The target, a bacterial transcriptional activator domain-containing protein from Candidatus Sungbacteria: MTLWHRTLSGERWATFSASKQVLMIGTELMRGQRWQELGDDEEARRSSERALELIDLTVADNRWRGKRVSLLRLRESLAEAYLNPREKPFRVLYERSLELASTGHDLDPG

The starting design, an 81-residue minibinder: MNKEERRKLFKLLDKAEDDLWEIIEAYEDNSSITKEDLEIAAYLYFQELYIIIKNSFPDAYEEIKSFIKPMKDHFYRIISQ

A model of the two together, with the target as the first chain:
Amino acid sequence: MTLWHRTLSGERWATFSASKQVLMIGTELMRGQRWQELGDDEEARRSSERALELIDLTVADNRWRGKRVSLLRLRESLAEAYLNPREKPFRVLYERSLELASTGHDLDPG
Amino acid sequence: MNKEERRKLFKLLDKAEDDLWEIIEAYEDNSSITKEDLEIAAYLYFQELYIIIKNSFPDAYEEIKSFIKPMKDHFYRIISQ
Repeated sequence: MTLWHRTLSGERWATFSASKQVLMIGTELMRGQRWQELGDDEEARRSSERALELIDLTVADNRWRGKRVSLLRLRESLAEAYLNPREKPFRVLYERSLELASTGHDLDPG
Repeated sequence: MNKEERRKLFKLLDKAEDDLWEIIEAYEDNSSITKEDLEIAAYLYFQELYIIIKNSFPDAYEEIKSFIKPMKDHFYRIISQ
């Protein structure tokens, strides 16, 4: 898997609010949905790789300790679709990310 | 819009997402930038994007607005956090 965010460290990622982290994952899911609707599997795959990378950084952030199951379920669904090109997961996963961002609101300091 | 034109548009929207990512990072990296500054920068960026798209796809502009609106709404959701 290509490292799309080579300059993005876990330390830098942790400076974002928890809700913002999940919403930025949602950006990649939106990109994937657009490319998949066009039938461009290569670009959709690249969007999935970027989203998986951000999910991994988010799982590693200790603010998510009590909610890691939700992130890991999102990751599992996306990874399965990444390996099976017939699945079209992005709209559902995007909606899941919005729900998760809403619950992540309670994880932010302040 | 035919498939070739849609691909060209989606490449432009991907570039826009990359640009917006840079705006978010600049805001997070610079404590002197206010949330209002970020909102103004976003507004101006989307105004410029609409102009570029209207010039590039004049006959499909109204259809294209339906692709941009979800992207814009999602970005404002991000910066409101």

The site was largely helical. The binder's first helix ran from target Trp35 and Leu38, past Arg31 and Arg34, to Phe16, while its third helix lay against target Leu23 and Tyr94. All structures and effects on binding described here were computed, not measured. Each mutant was compared with the template, the best design up to that point.

## Mutant 1: Arg7 and Met71

Binder Arg7, which touched target Trp35 and paired with Asp40, became Val; Met71, which grazed target Met30, became Tyr. The predicted verdict was a loss. Val7 met target Leu38 and Tyr71 reached Met30 and Arg34, but this packing may not have repaid the lost salt bridge.

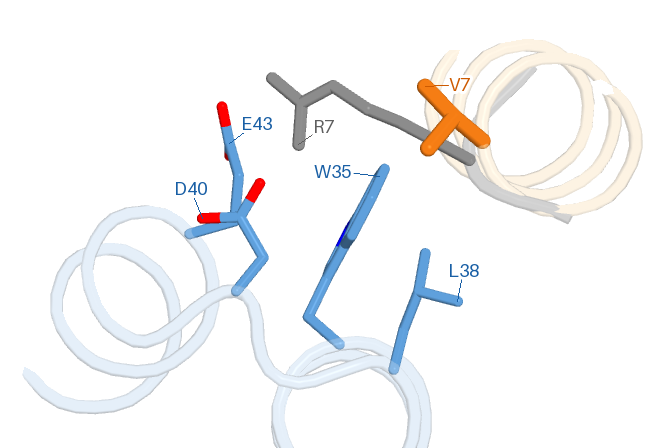
Arg7 to Val, with the old side chain gray, the new one orange, and target Trp35, Leu38 and Asp40 blue. Only one of the repeated predictions is pictured each time, with dashes for its possible hydrogen bonds; the discussion ignores those that don't recur across predictions.

## Mutant 2: Phe10 and His74

Phe10, against target Arg34, Trp35 and Leu38, became Tyr; His74, hydrogen-bonded to target Thr27, Tyr94 and the Leu23 backbone, became Arg. With both in place, modelled binding was looser. The pose shifted, and although Tyr10 kept the same partners, Arg74 lost target Leu23, Gly26 and Met30, suggesting a poorer fit than the compact ring.

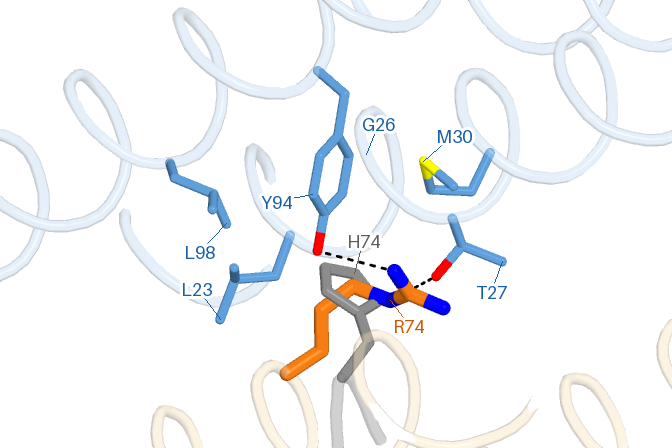
His74 to Arg, with target Leu23, Thr27 and Tyr94.

## Mutant 3: Arg7 and Leu13

Arg7, the partner of target Asp40, became Gln, and Leu13, resting on target Arg34, became His. The pair was expected to make binding far weaker. Gln7 touched only target Leu38 and His13 found no lasting partner, so lost charge pairing and lost packing may both have contributed.

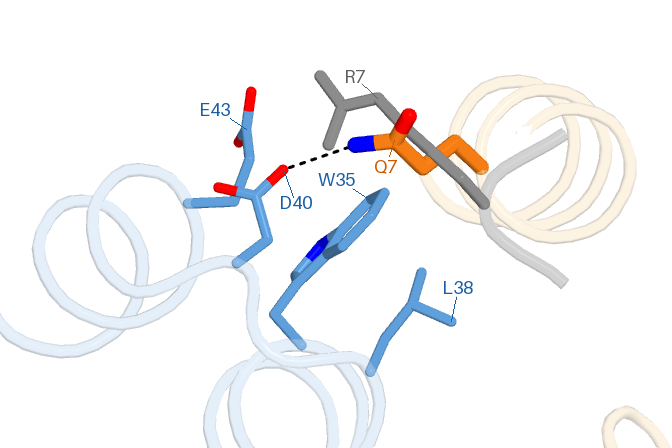
Arg7 to Gln, with target Trp35, Leu38 and Asp40.

## Mutant 4: His74 and Gln81

His74, nestled between target Leu23 and Tyr94, became Thr; Gln81, against target Ser19, Lys20 and Leu23, became Glu. In the model, recognition was severely impaired. Glu81 hydrogen-bonded to target Ser17 and Ser19, but Thr74 retained only Leu23, probably being too short to span the histidine's site.

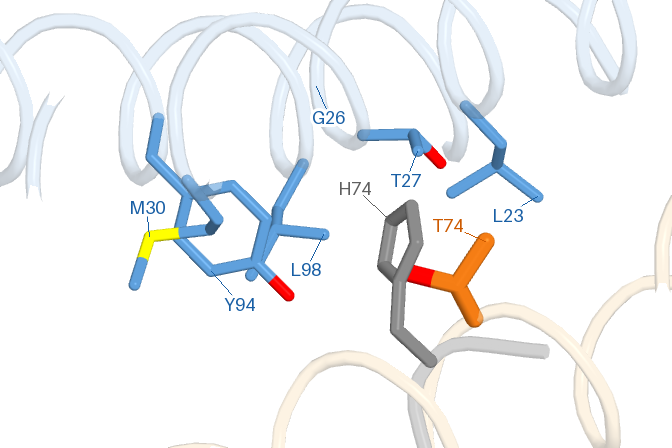
His74 to Thr, with target Leu23, Met30 and Tyr94.

## Mutant 5: Arg6 and Glu28

Arg6, on target Leu38, became Lys; Glu28, which touched target Phe16 and paired with Lys20, became Val. Given these changes, the binder was predicted to bind better, and it became the template. Lys6 kept its contact, while Val28 lay against target Thr15 and Phe16. A nonpolar group may have suited that patch better than a carboxylate, though neither change was tested alone.

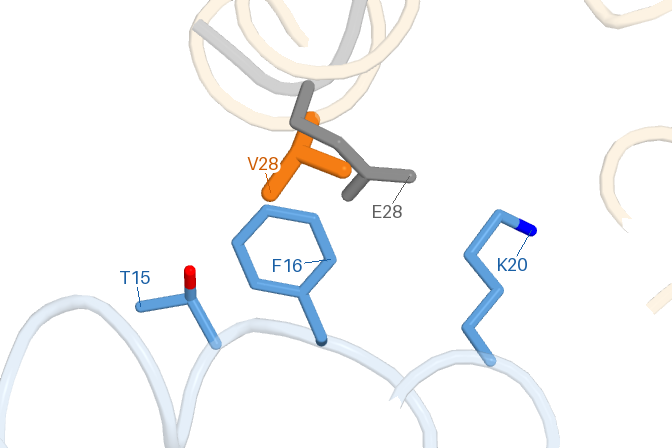
Glu28 to Val, with target Thr15, Phe16 and Lys20.

## Mutant 6: Leu13 and Pro70

Leu13, on target Arg34, became Gln, and Pro70, just reaching target Met30, became Trp. This pushed computed binding sharply downward. Yet Gln13 hydrogen-bonded to target Arg34, and Trp70 engaged Met30 and Tyr94. These contacts did not explain the result, although binder Glu17, Trp21 and His74 each lost some packing.

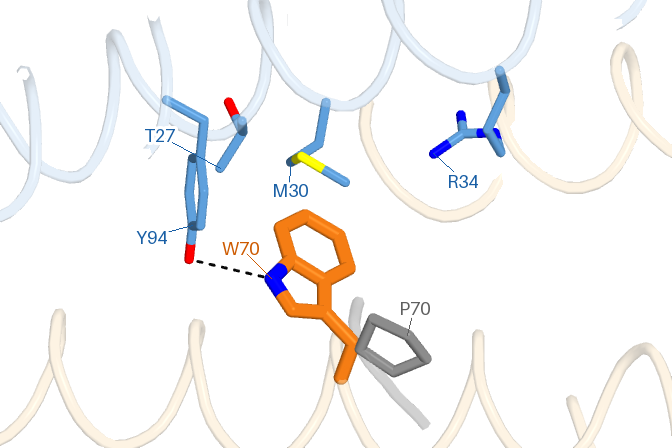
Pro70 to Trp, with target Met30 and Tyr94.

## Mutant 7: Trp21 and Gln81

Trp21, among target His5, Leu8, Trp13, Met24 and Leu54, became Ile; Gln81, hydrogen-bonded to target Ser19 and His105, became Asn. The computed verdict was neutral. Ile21 kept only target Met24, while Asn81 bonded to His105 and Ser17. Either the large ring was dispensable or gains elsewhere offset its loss.

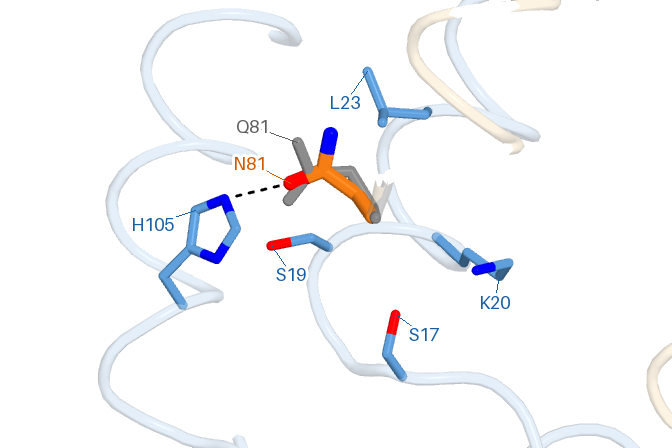
Gln81 to Asn, with target Ser17, Ser19 and His105.

## Mutant 8: Lys6 and Leu13

Lys6, on target Leu38, became Phe, and Leu13, on target Arg34, became Gln. Once both were introduced, predicted binding was far looser. The binder could not be placed reliably, leaving no contacts to interpret. Gln13 had now appeared in two steep declines, which made it a suspect.

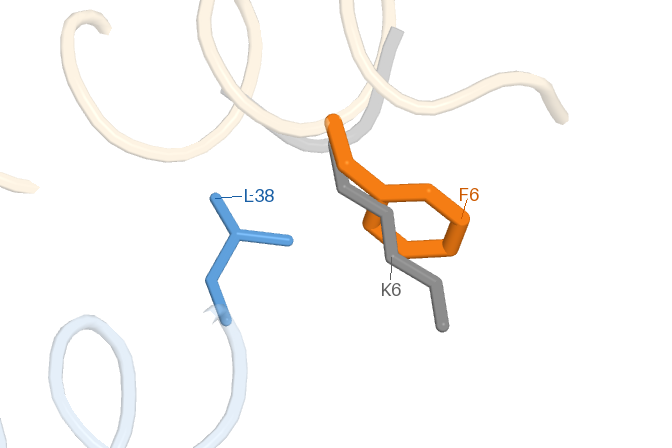
Lys6 to Phe, laid onto the template's pose beside target Leu38.

## Mutant 9: Lys11 and Asp14

Lys11, which touched target Trp35 and paired with Glu43, became Leu. Asp14, which bridged target Arg31 and Arg34 and hydrogen-bonded to Trp35, became Tyr. Together they were expected to weaken binding greatly. Both new residues still touched target Trp35, but the salt bridges at these positions were gone, suggesting that packing could not replace charge here.

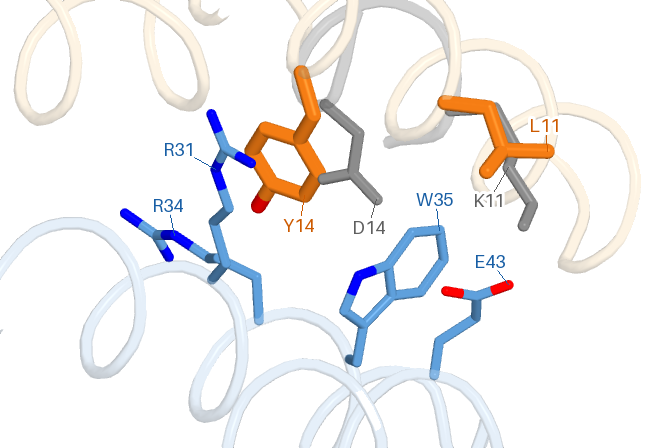
Asp14 to Tyr and Lys11 to Leu, with target Arg31, Arg34, Trp35 and Glu43.

## Mutant 10: Leu13 and Asp18

Leu13, against target Arg34, became Ala; Asp18, paired with target Arg31 and Arg50, became Asn. By the model's account, recognition probably suffered. Ala13 scarcely reached target Arg34, and Asn18 offered Arg31 only a hydrogen bond. Either the shorter side chain or the missing charge could have been responsible.

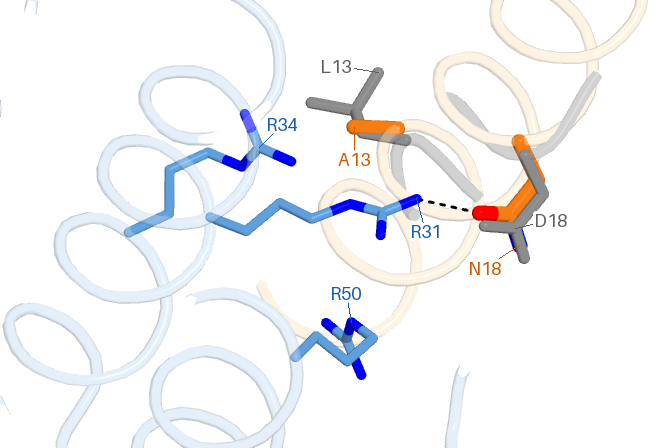
Asp18 to Asn and Leu13 to Ala, with target Arg31, Arg34 and Arg50.

## Mutant 11: Leu13 and His74

Leu13, on target Arg34, became Ile; His74, enclosed by target Leu23, Gly26, Thr27, Met30 and Tyr94, became Asn. So altered, the binder was predicted to bind worse. Ile13 preserved its contact. Asn74 hydrogen-bonded to target Thr27 and Tyr94 but lost Leu23 and Gly26, hinting that the ring's shape mattered alongside its polarity.

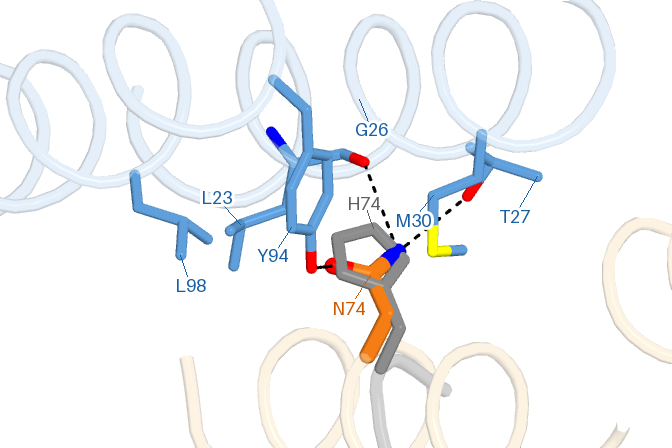
His74 to Asn, with target Leu23, Gly26, Thr27 and Tyr94.

## Mutant 12: Glu25 and Val28

Glu25, paired with target Arg12, became Ile; Val28, on target Thr15 and Phe16, became Leu. Computed binding hardly moved. Ile25 only brushed target Arg12 and Leu28 kept Phe16, so this salt bridge seemed to contribute little.

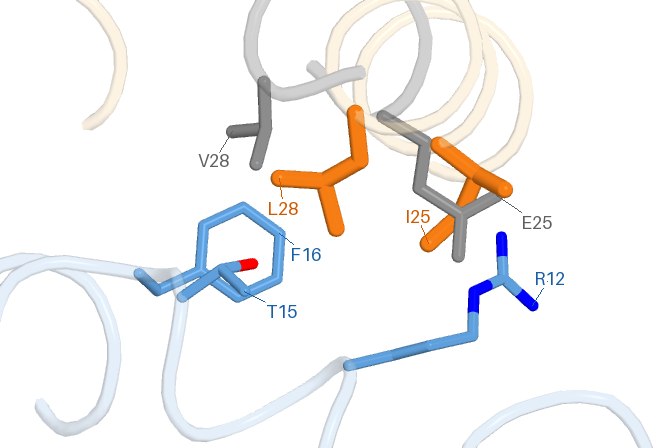
Val28 to Leu and Glu25 to Ile, with target Arg12, Thr15 and Phe16.

## Mutant 13: Leu13 and Arg77

Leu13, on target Arg34, became Val; Arg77, which touched target Leu23 and Leu98 and hydrogen-bonded to Tyr94, became Ile. The prediction came out neutral. Val13 still met target Arg34, while Ile77 kept only Leu23. New packing by binder Phe67 and Phe75 may have compensated.

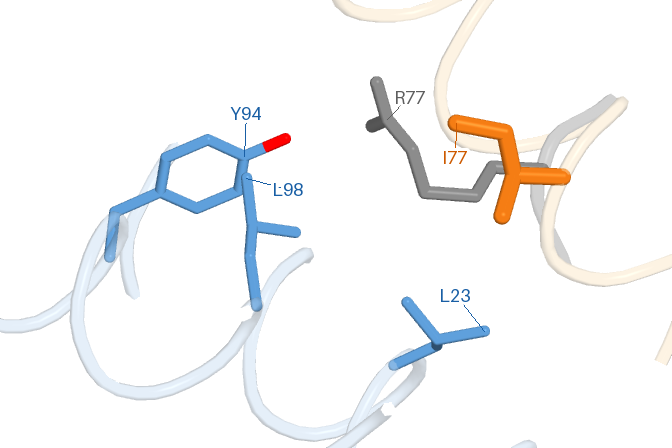
Arg77 to Ile, with target Leu23, Tyr94 and Leu98.

## Mutant 14: Phe10 and Val28

Phe10, against target Arg34, Trp35 and Leu38, became Val; Val28, on target Thr15 and Phe16, became Ile. With these substituted, modelled binding stayed much as before. Val10 reached the same partners and Ile28 kept target Phe16, suggesting that aliphatic packing sufficed at both positions.

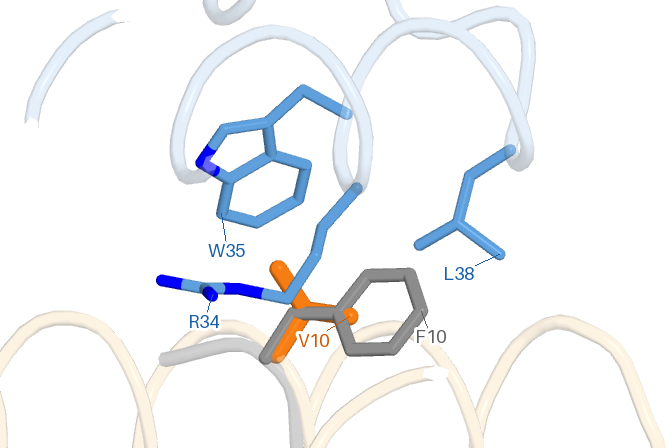
Phe10 to Val, with target Arg34, Trp35 and Leu38.

## Mutant 15: Phe10 and Glu25

Phe10, on target Arg34, Trp35 and Leu38, became Trp; Glu25, the partner of target Arg12, became Arg. Adding both was expected to weaken binding. Trp10 kept the packing and hydrogen-bonded to the target's Arg34 backbone, but Arg25 brought positive charge near target Arg12. Repulsion plausibly cost more than simply removing the salt bridge had.

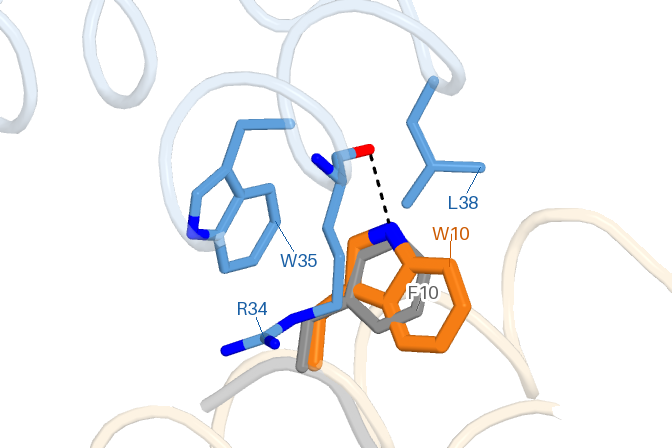
Phe10 to Trp, with target Arg34, Trp35 and Leu38.

## Mutant 16: Glu17 and Met71

Glu17, which touched target Thr27 and paired with Arg31 and Arg34, became Val; Met71, at the fringe of target Met30, became Leu. The model indicated enhanced recognition, and this mutant became the template. Val17 rested on target Arg31, Leu71 remained marginal, and binder Trp21 gained a hydrogen bond to target Thr27. With binder Asp14 and Asp18 already serving the arginines, another acid may have been redundant, though the two changes could not be separated.

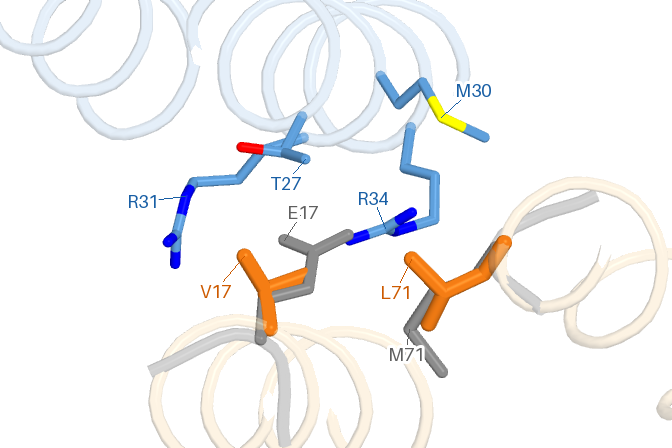
Glu17 to Val and Met71 to Leu, with target Thr27, Met30, Arg31 and Arg34.

## Mutant 17: Phe75 and Ile78

Phe75, on target Thr27, became Tyr; Ile78, against target Lys20, Leu23 and Met24, became Val. The pair drove predicted binding steeply down. Tyr75 made no stable contact and Val78 lost target Met24. This face perhaps fitted too closely to accept an added hydroxyl together with a shortened side chain.

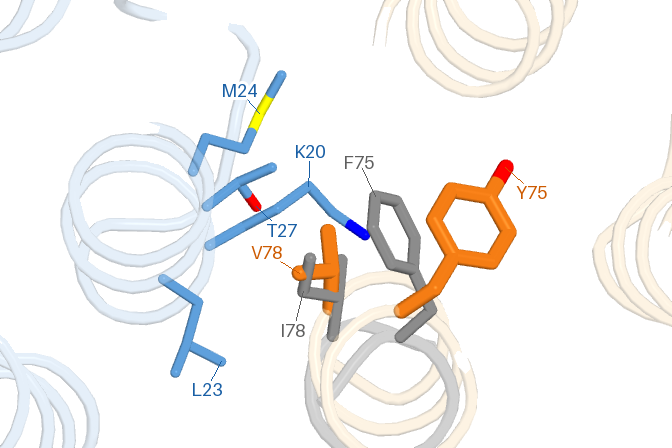
Ile78 to Val and Phe75 to Tyr, with target Lys20, Leu23, Met24 and Thr27.

## Mutant 18: Trp21 and Gln81

Trp21, which touched target His5, Trp13, Met24 and Leu54 and hydrogen-bonded to Thr27, became Phe; Gln81, bonded to target Ser19 and His105, became Ser. The computed verdict was neutral, and the template stood. Phe21 met target His5, Met24 and Thr27, and Ser81 met Ser19 and Lys20, apparently adequate substitutes.

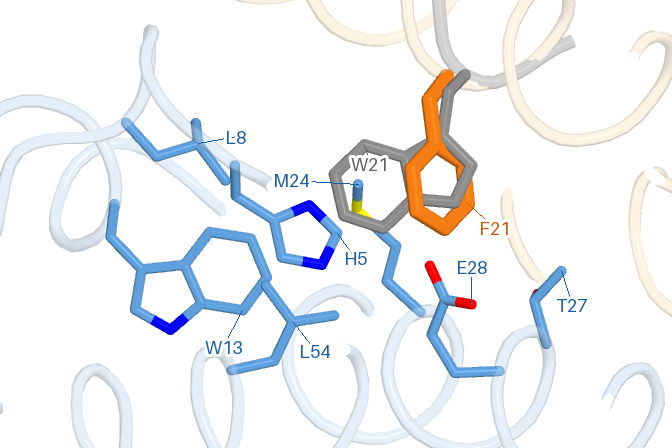
Trp21 to Phe, with target His5, Trp13, Met24 and Thr27.

## The resulting design

The best design overall was mutant 16, predicted to bind better than the start and carrying Arg6 to Lys, Glu17 to Val, Glu28 to Val and Met71 to Leu: MNKEEKRKLFKLLDKAVDDLWEIIEAYVDNSSITKEDLEIAAYLYFQELYIIIKNSFPDAYEEIKSFIKPLKDHFYRIISQ

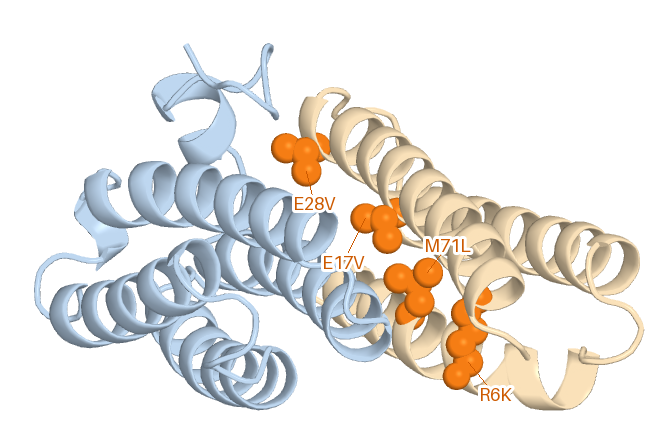
The final complex, with the target pale blue, the binder pale orange, and side chains differing from the start as orange spheres.

Because changes came in pairs, the preference at each position remained an inference. On the binder's first helix, the predictions favored matched charges: Asp14 and Asp18 facing the target's Arg31 and Arg34 patch, and Arg7 and Lys11 facing target Asp40 and Glu43. They favored aliphatic side chains at binder positions 13, 17 and 28, against target Arg34, Arg31 and Phe16 respectively. On the third helix, they favored His74 between target Leu23 and Tyr94, supported by binder Phe75 and Ile78.

Binder positions 10, 21, 77 and 81 accepted some smaller side chains. The predictions argued against replacing His74, removing the charges at positions 7, 11, 14 and 18, making position 13 polar, or placing a positive charge beside target Arg12.